Client: The target is an EthD domain-containing protein from Sandarakinorhabdus: MAMAKLVVTYPADPGATFDRDYYVKVHLPLCQQHFGPAGMTGGEALFPLADDSPFLCLGILSFTDPAAIGAAMAVPGVGEVFADIANFTSVQPTATAMA

The starting binder is a nanobody, numbered sequentially: QVQLAETGGGLVQPGGARTLSCAASESILGAKVFGWYRQAPGKPRELVAEIAEEGSEYYGDSLKGRFTISRDNAANTVNLQMNNLAPEDTALYYCNAVDLIGFRFKAYWGQGTQVTVSS

Predicted complex (target, then binder):
Amino acid sequence: MAMAKLVVTYPADPGATFDRDYYVKVHLPLCQQHFGPAGMTGGEALFPLADDSPFLCLGILSFTDPAAIGAAMAVPGVGEVFADIANFTSVQPTATAMA
Amino acid sequence: QVQLAETGGGLVQPGGARTLSCAASESILGAKVFGWYRQAPGKPRELVAEIAEEGSEYYGDSLKGRFTISRDNAANTVNLQMNNLAPEDTALYYCNAVDLIGFRFKAYWGQGTQVTVSS
């Protein structure tokens, strides 16, 4: 089975904020801690080069296979990852499974 | 569009109890996870309790033994029973649901209900 990605999109809503350093140094490691047992193999952040981008960030979470993504979103304590979002951004992300 | 509405907040004396209720505007009982969260002034938002689609429960470390999450499928609500409340429990309490639709995860948050425990 091919590896899979969970692509987390943070839209550039008017007045929106995004703490890049926190995301990379705190949030992504938190994701790895919670999702690693379900098959997450790594995470990375992509930030726009232009100031007028439609996105504040694209978070790319890599998994061993597509089923691992569903398992990750059901791990006990996943709410700790969801709660942390308010600590780095004012926007609601959308997470899309892709392969 | 799904909306979540929290009720049950208010002023409580120390040692008291309260039940918070989160009602959904549409049936999302198949959502992957429901959770109760809280945020006190000047503090980060924290997970209080969560209940998975299959019924398993998880509680934040500082809240063990005093709080109980439950799902009422007939009422389309997720409830938080809080016992032995202390001033440290004063916070805005939020309900959250995370759903999976067509390989896309979408989170829904309520507006929150204030619980204030007198000092």

Where does it sit?

Consultant: Its framework, CDR1 and CDR2 cover the target's helices and loop around M73 to A83, while CDR3 pairs with the strand from T94 to A97. Nothing here has been made or tested; structures and binding effects are predictions. Each trial mutates the template, the best binder so far.

Client: What does trial 1 do, with Y to N at position 58, F to M at position 103 and F to W at position 105?

Consultant: Y58 touches target P76 and G77 and hydrogen-bonds to E80. F103 pairs backbones with target A97, and F105 with A95, its ring contacting L6, I69 and M73. The trial is predicted to weaken binding greatly. No reliable pose emerges, leaving the cause open.

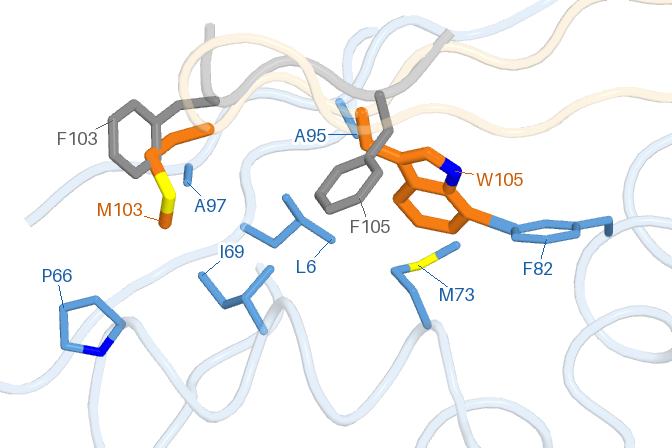
F to W at position 105 and F to M at position 103 near target M73, A95 and A97, with old side chains gray, new ones orange and target residues blue. Throughout, dashed lines are the polar contacts of just the one model drawn; the discussion ignores those that don't recur across predictions.

Client: Trial 2 combines Y to N at position 58, V to G at position 98 and R to H at position 104.

Consultant: Besides Y58's contacts, V98 touches target F82, and R104 target T94. Predicted binding weakens sharply, with no dependable pose. Glycine may loosen CDR3.

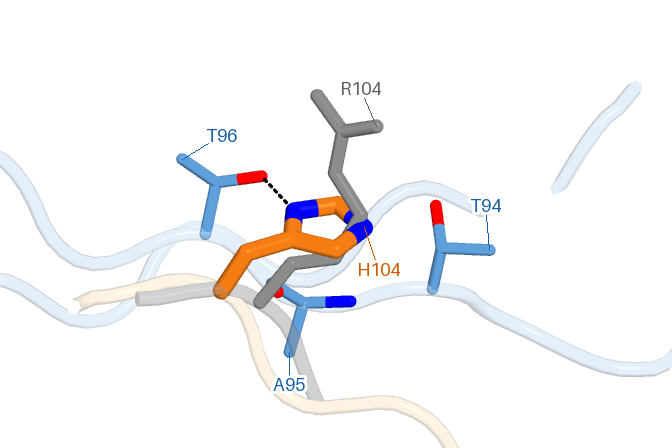
R to H at position 104 beside target T94 to T96.

Client: And trial 3: D to I at position 99, F to Y at position 103, F to L at position 105?

Consultant: D99 has no steady partner; both phenylalanines grip the target strand. Predicted binding is essentially unchanged, so the template stays. Both backbone pairings survive, though leucine misses target I69.

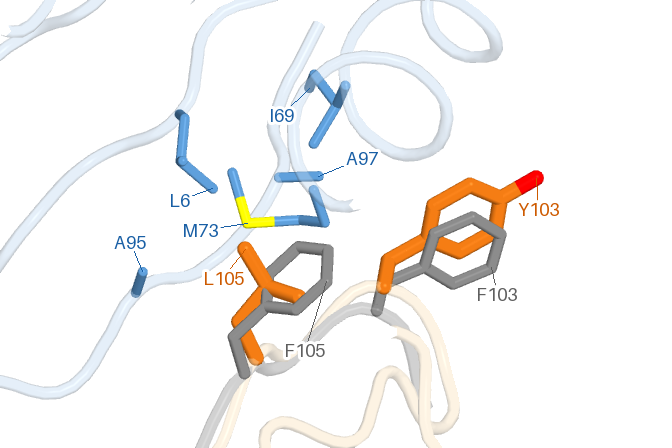
F to L at position 105 and F to Y at position 103 near target I69, A95 and A97.

Client: Trial 4 has Y to I at position 58, N to T at position 96 and F to L at position 103.

Consultant: Y58 covers the target loop, N96 grazes target F82, and F103 lies against A97. Much weaker binding is predicted. The pose is too uncertain to explain why.

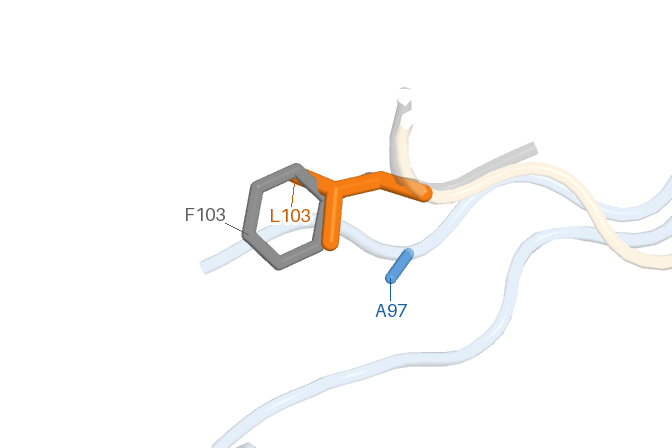
F to L at position 103 beside target A97.

Client: What about trial 5: Y to L at position 58, and F to I at positions 103 and 105?

Consultant: These rings contact the target's loop, strand and neighboring helix. Replacing them is predicted to weaken binding. The strand pairing holds, but L58 keeps only target P76, suggesting a ring covers that loop better.

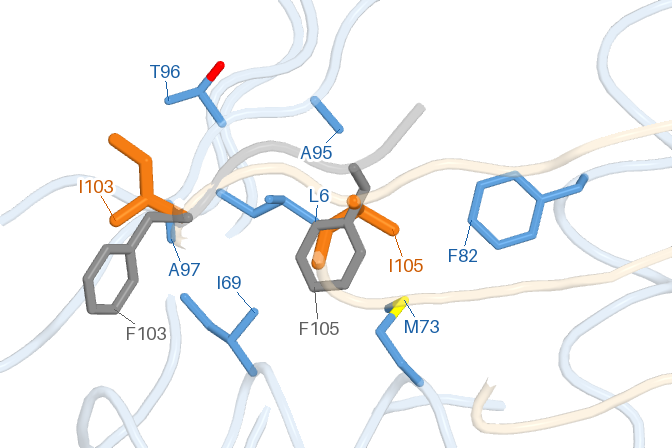
F to I at positions 105 and 103 near target M73, F82 and A95 to A97.

Client: Trial 6 takes V to A at position 98, D to I at position 99 and F to L at position 105.

Consultant: V98 meets target F82, D99 nothing steadily, and F105 the hydrophobic patch around M73. Binding is predicted to weaken. A98 still reaches F82, but L105 loses target L6 and I69, perhaps underfilling the patch.

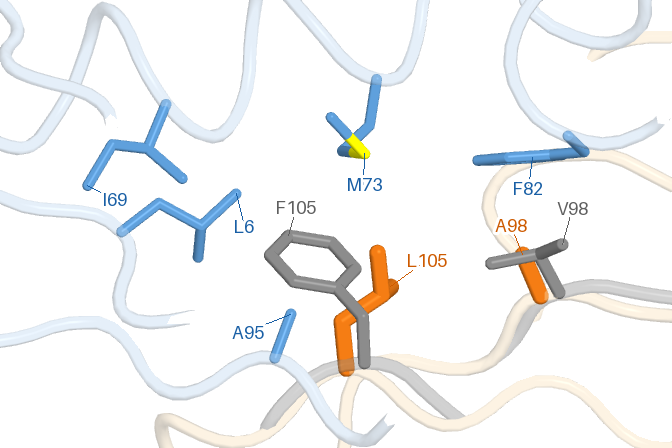
F to L at position 105 and V to A at position 98 near target L6, M73 and F82.

Client: Trial 7 tries K to D at position 32, F to L at position 34 and V to A at position 98.

Consultant: K32 brushes target M73, F34 has no regular contact, and V98 touches F82. The set is predicted to weaken binding substantially. None of the replacements holds the target, and binder F105 slips from L6 and I69 toward F82, suggesting a shifted fit.

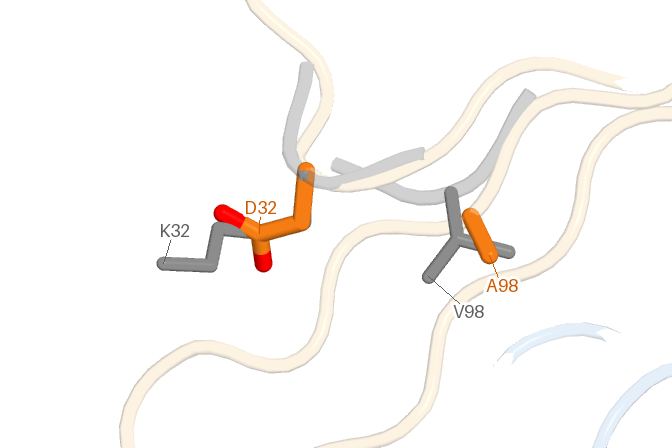
V to A at position 98 and K to D at position 32, with the old binder overlaid on the new pose and no target residue close enough to draw.

Client: Trial 8 pairs Y to N at position 58 with F to M at position 105 and A to S at position 107.

Consultant: Y58 and F105 grip the target's loop and hydrophobic patch; A107 lacks a steady contact. The prediction is far weaker binding, with no trustworthy pose. Every trial with N58 has ended this way, though always alongside other mutations.

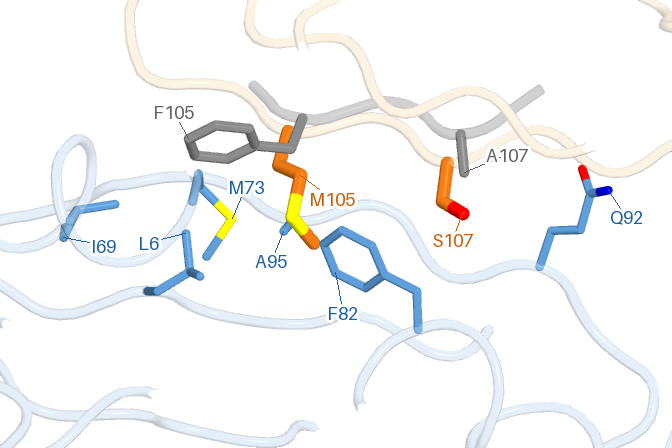
F to M at position 105 and A to S at position 107 near target M73, F82 and Q92.

Client: In trial 9, what of N to Y at position 96, V to A at position 98 and R to Y at position 104?

Consultant: N96 and V98 border target F82, and R104 rests on T94. This is predicted to weaken binding severely. Crowding by tyrosine is conceivable, but no clear pose supports an explanation.

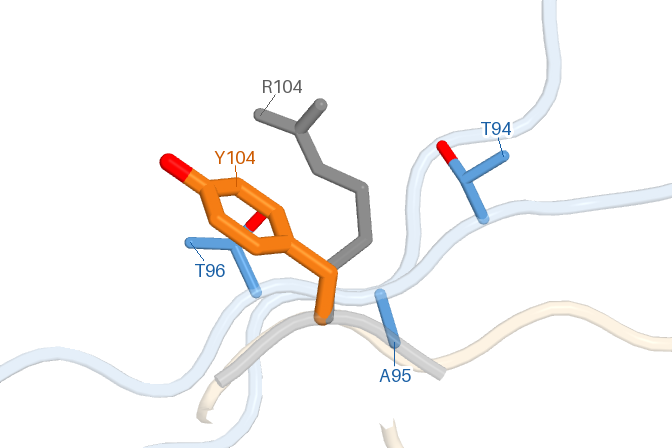
R to Y at position 104 beside target T94 to T96.

Client: Trial 10 brings K to D at position 32, A to K at position 52 and Y to F at position 58.

Consultant: K32 skims target M73, A52 holds nothing, and Y58 touches P76, G77 and E80. Together they are predicted to strengthen binding, and become the template. K52 hydrogen-bonds to the backbone of target A74 and V75, plausibly because lysine suits carbonyls exposed at a helix end. F58 keeps P76 and G77 without the E80 bond.

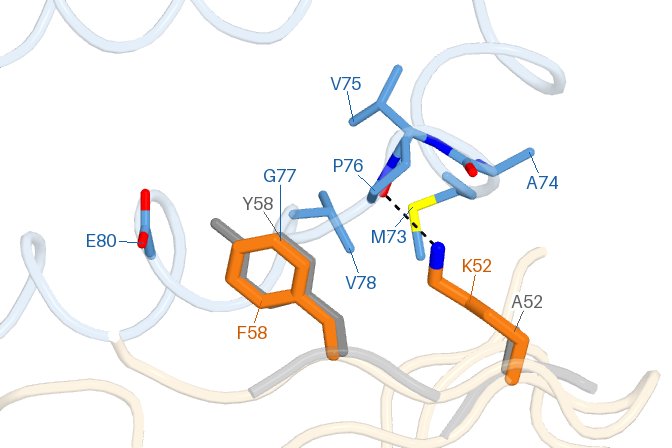
Y to F at position 58 and A to K at position 52 near target A74 to G77 and E80.

Client: Trial 11 revisits F to Y at position 103 and F to L at position 105.

Consultant: F103 now touches target P66 and A97; F105 spans L6, I69, M73 and A95. Stronger binding is predicted, so both carry forward. Y103 keeps those contacts and L105 only M73 and A95, which does not explain the gain. Trial 3 had another template and included I99, so context may matter.

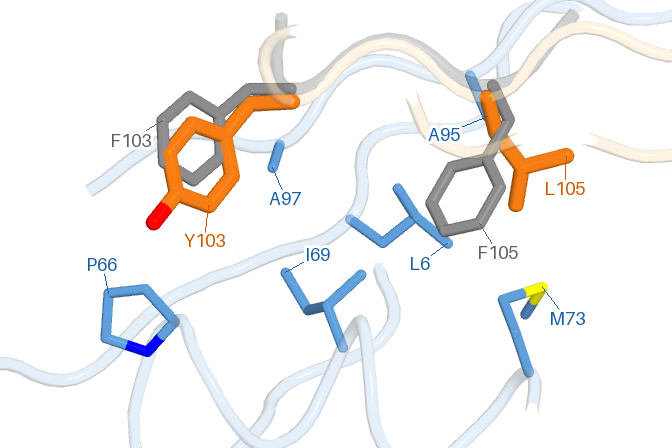
F to L at position 105 and F to Y at position 103 near target P66, M73, A95 and A97.

Client: And trial 12, Y to F at position 103 with L to M at position 105?

Consultant: Y103 touches target P66 and A97, and L105 touches M73 and A95. Predicted binding weakens markedly. F103 loses P66, while M105 trades M73 for F82. Backbone pairing persists, so side-chain fit probably matters too.

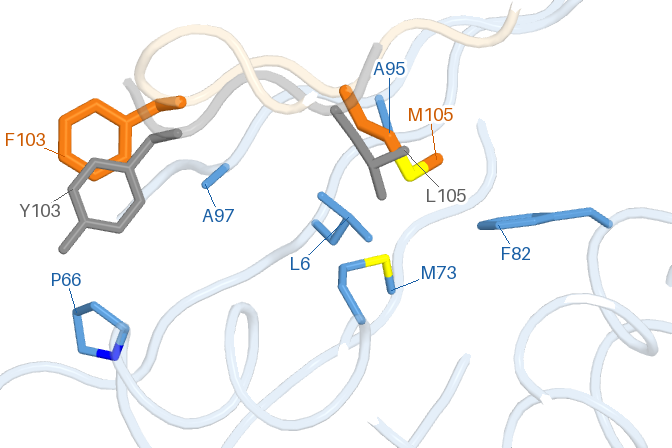
L to M at position 105 and Y to F at position 103 near target P66, M73 and F82.

Client: Trial 13 makes K to A at position 52, F to Y at position 58 and V to A at position 98.

Consultant: K52 bonds to the target backbone, F58 covers P76 and G77, and V98 meets F82. The trial is predicted to weaken binding. Y58 regains target E80 and A98 retains F82, but A52 reaches nothing, making the lost lysine the likeliest cause.

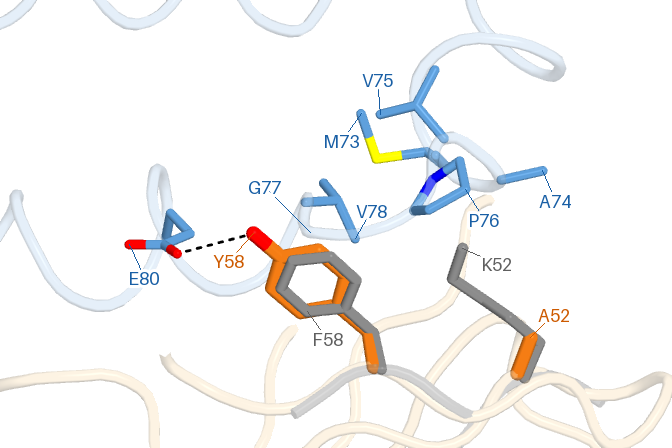
F to Y at position 58 and K to A at position 52 near target A74 to G77 and E80.

Client: Trial 14 has F to L at position 34, G to N at position 102 and A to L at position 107.

Consultant: Only A107 reaches the target, faintly, at Q92. The mutations are predicted to strengthen binding, and all enter the template. L107 contacts target F82, and its backbone bonds to Q92. Covering that hydrophobic ring may help; L34 and N102 make no steady contact.

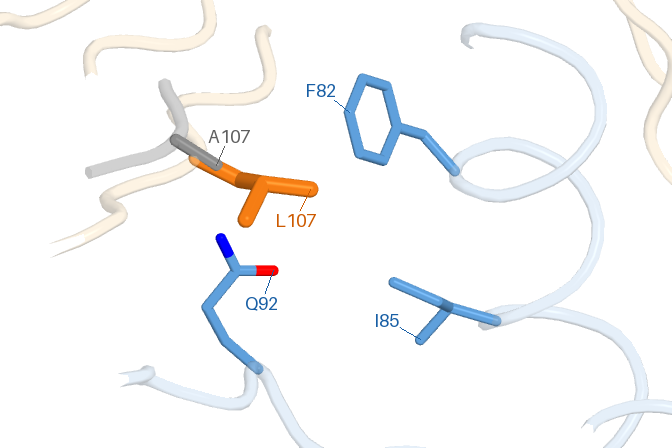
A to L at position 107 near target F82, I85 and Q92.

Client: What about trial 15: N to Y at position 96, Y to F at position 103, L to Y at position 105?

Consultant: N96 grazes target F82, while Y103 and L105 pair with the strand. A large weakening of binding is predicted. Y105 reaches target L6 and I69, but binder L100 loses I69 and M73, possibly displaced by the added bulk.

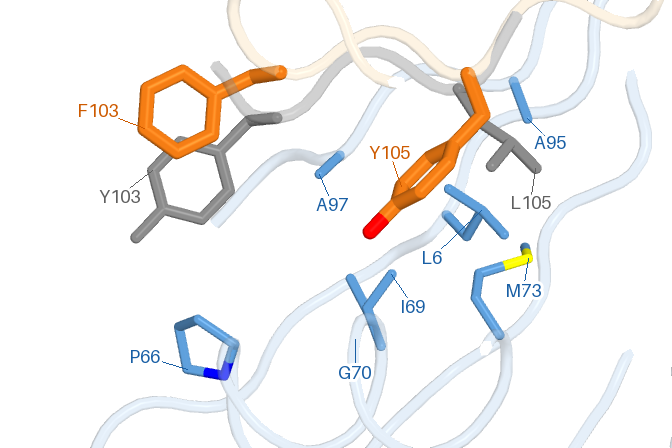
L to Y at position 105 and Y to F at position 103 near target L6, I69 and M73.

Client: Trial 16 combines V to A at position 98, D to I at position 99 and I to R at position 101.

Consultant: Of these, only V98 steadily touches the target, at F82. Binding is predicted to strengthen, giving a new template. A98 keeps F82, and binder V33 gains it. I99 and R101 hold nothing, and A98 appeared in earlier setbacks, so contacts explain little.

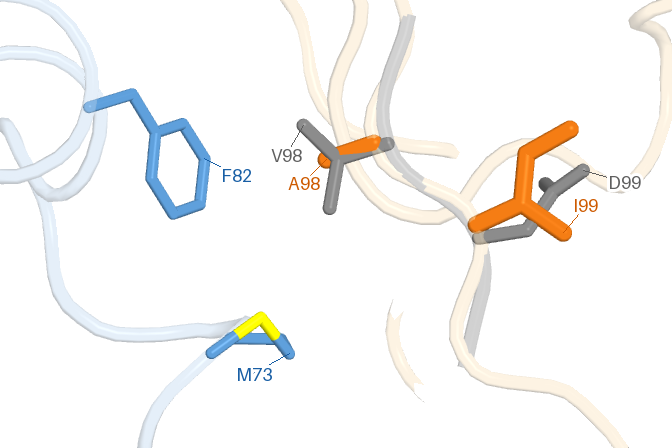
V to A at position 98 and D to I at position 99 near target M73 and F82.

Client: Trial 17 tries D to S at position 32, E to I at position 50 and Y to H at position 103.

Consultant: D32 brushes target M73, E50 hydrogen-bonds to the backbone of G77, V78 and G79, and Y103 lies on A97. Weaker binding is predicted. S32 contacts M73 and H103 keeps only its backbone pairing. I50 merely touches G79, probably leaving the backbone amides without a partner.

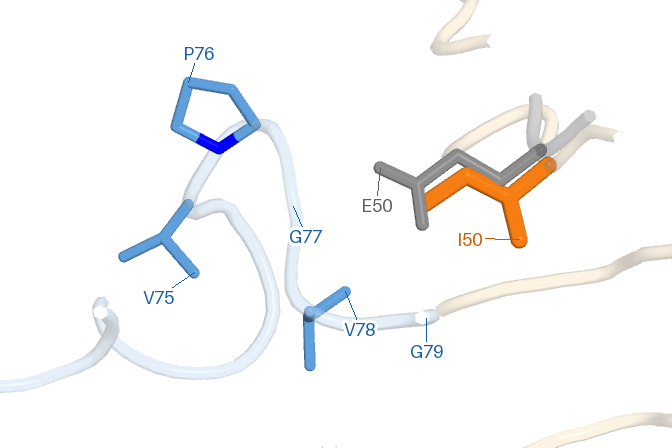
E to I at position 50 beside target V75 to G79.

Client: And trial 18: K to R at position 52, L to F at position 100, L to K at position 107?

Consultant: K52 bonds to the backbone of target M73 to V75, L100 touches I69 and M73, and L107 covers F82. These mutations are predicted to weaken binding. F100 adds target G70 and K107 keeps F82, but R52 only touches P76, suggesting that charge alone cannot replace lysine's fit.

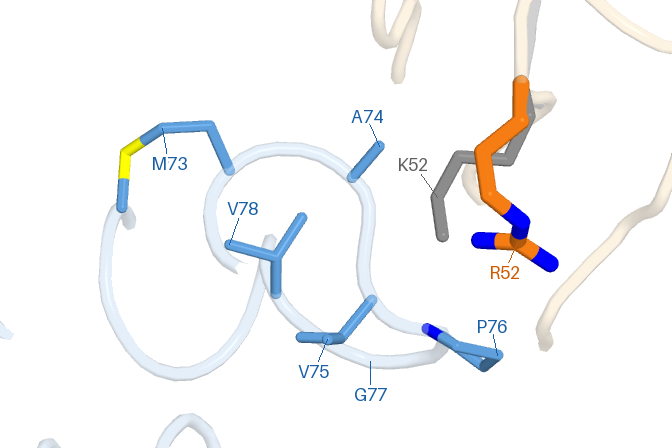
K to R at position 52 beside target M73 to V78.

Client: Which design comes out best?

Consultant: The template from trial 16, which also carries the mutations of trials 10, 11 and 14. It is predicted to bind far more strongly than the start, with a confidently modelled interface: QVQLAETGGGLVQPGGARTLSCAASESILGADVLGWYRQAPGKPRELVAEIKEEGSEFYGDSLKGRFTISRDNAANTVNLQMNNLAPEDTALYYCNAAILRNYRLKLYWGQGTQVTVSS

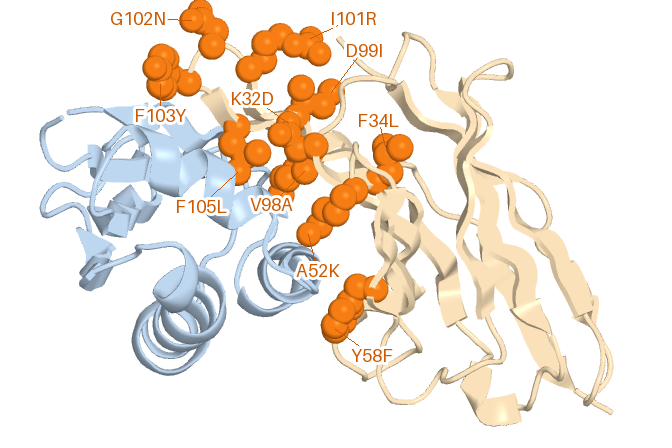
The final complex, with the target pale blue, the binder pale orange and side chains that differ from the start as orange spheres.

Client: What does this target want from a binder?

Consultant: The predictions favor binder E50 and K52 bonding to the target backbone from M73 to G79, with an aromatic ring at position 58 over P76 and G77. In CDR3, they favor Y103 and L105 pairing with target A97 and A95, and L100 against I69 and M73. Target F82 suits hydrophobic cover from binder V33, A98, L107 and W109. They disfavor losing E50, K52 or the ring at 58, and placing tyrosine at 96 or methionine, tyrosine or tryptophan at 105. Since mutations always came in groups, each preference remains an inference.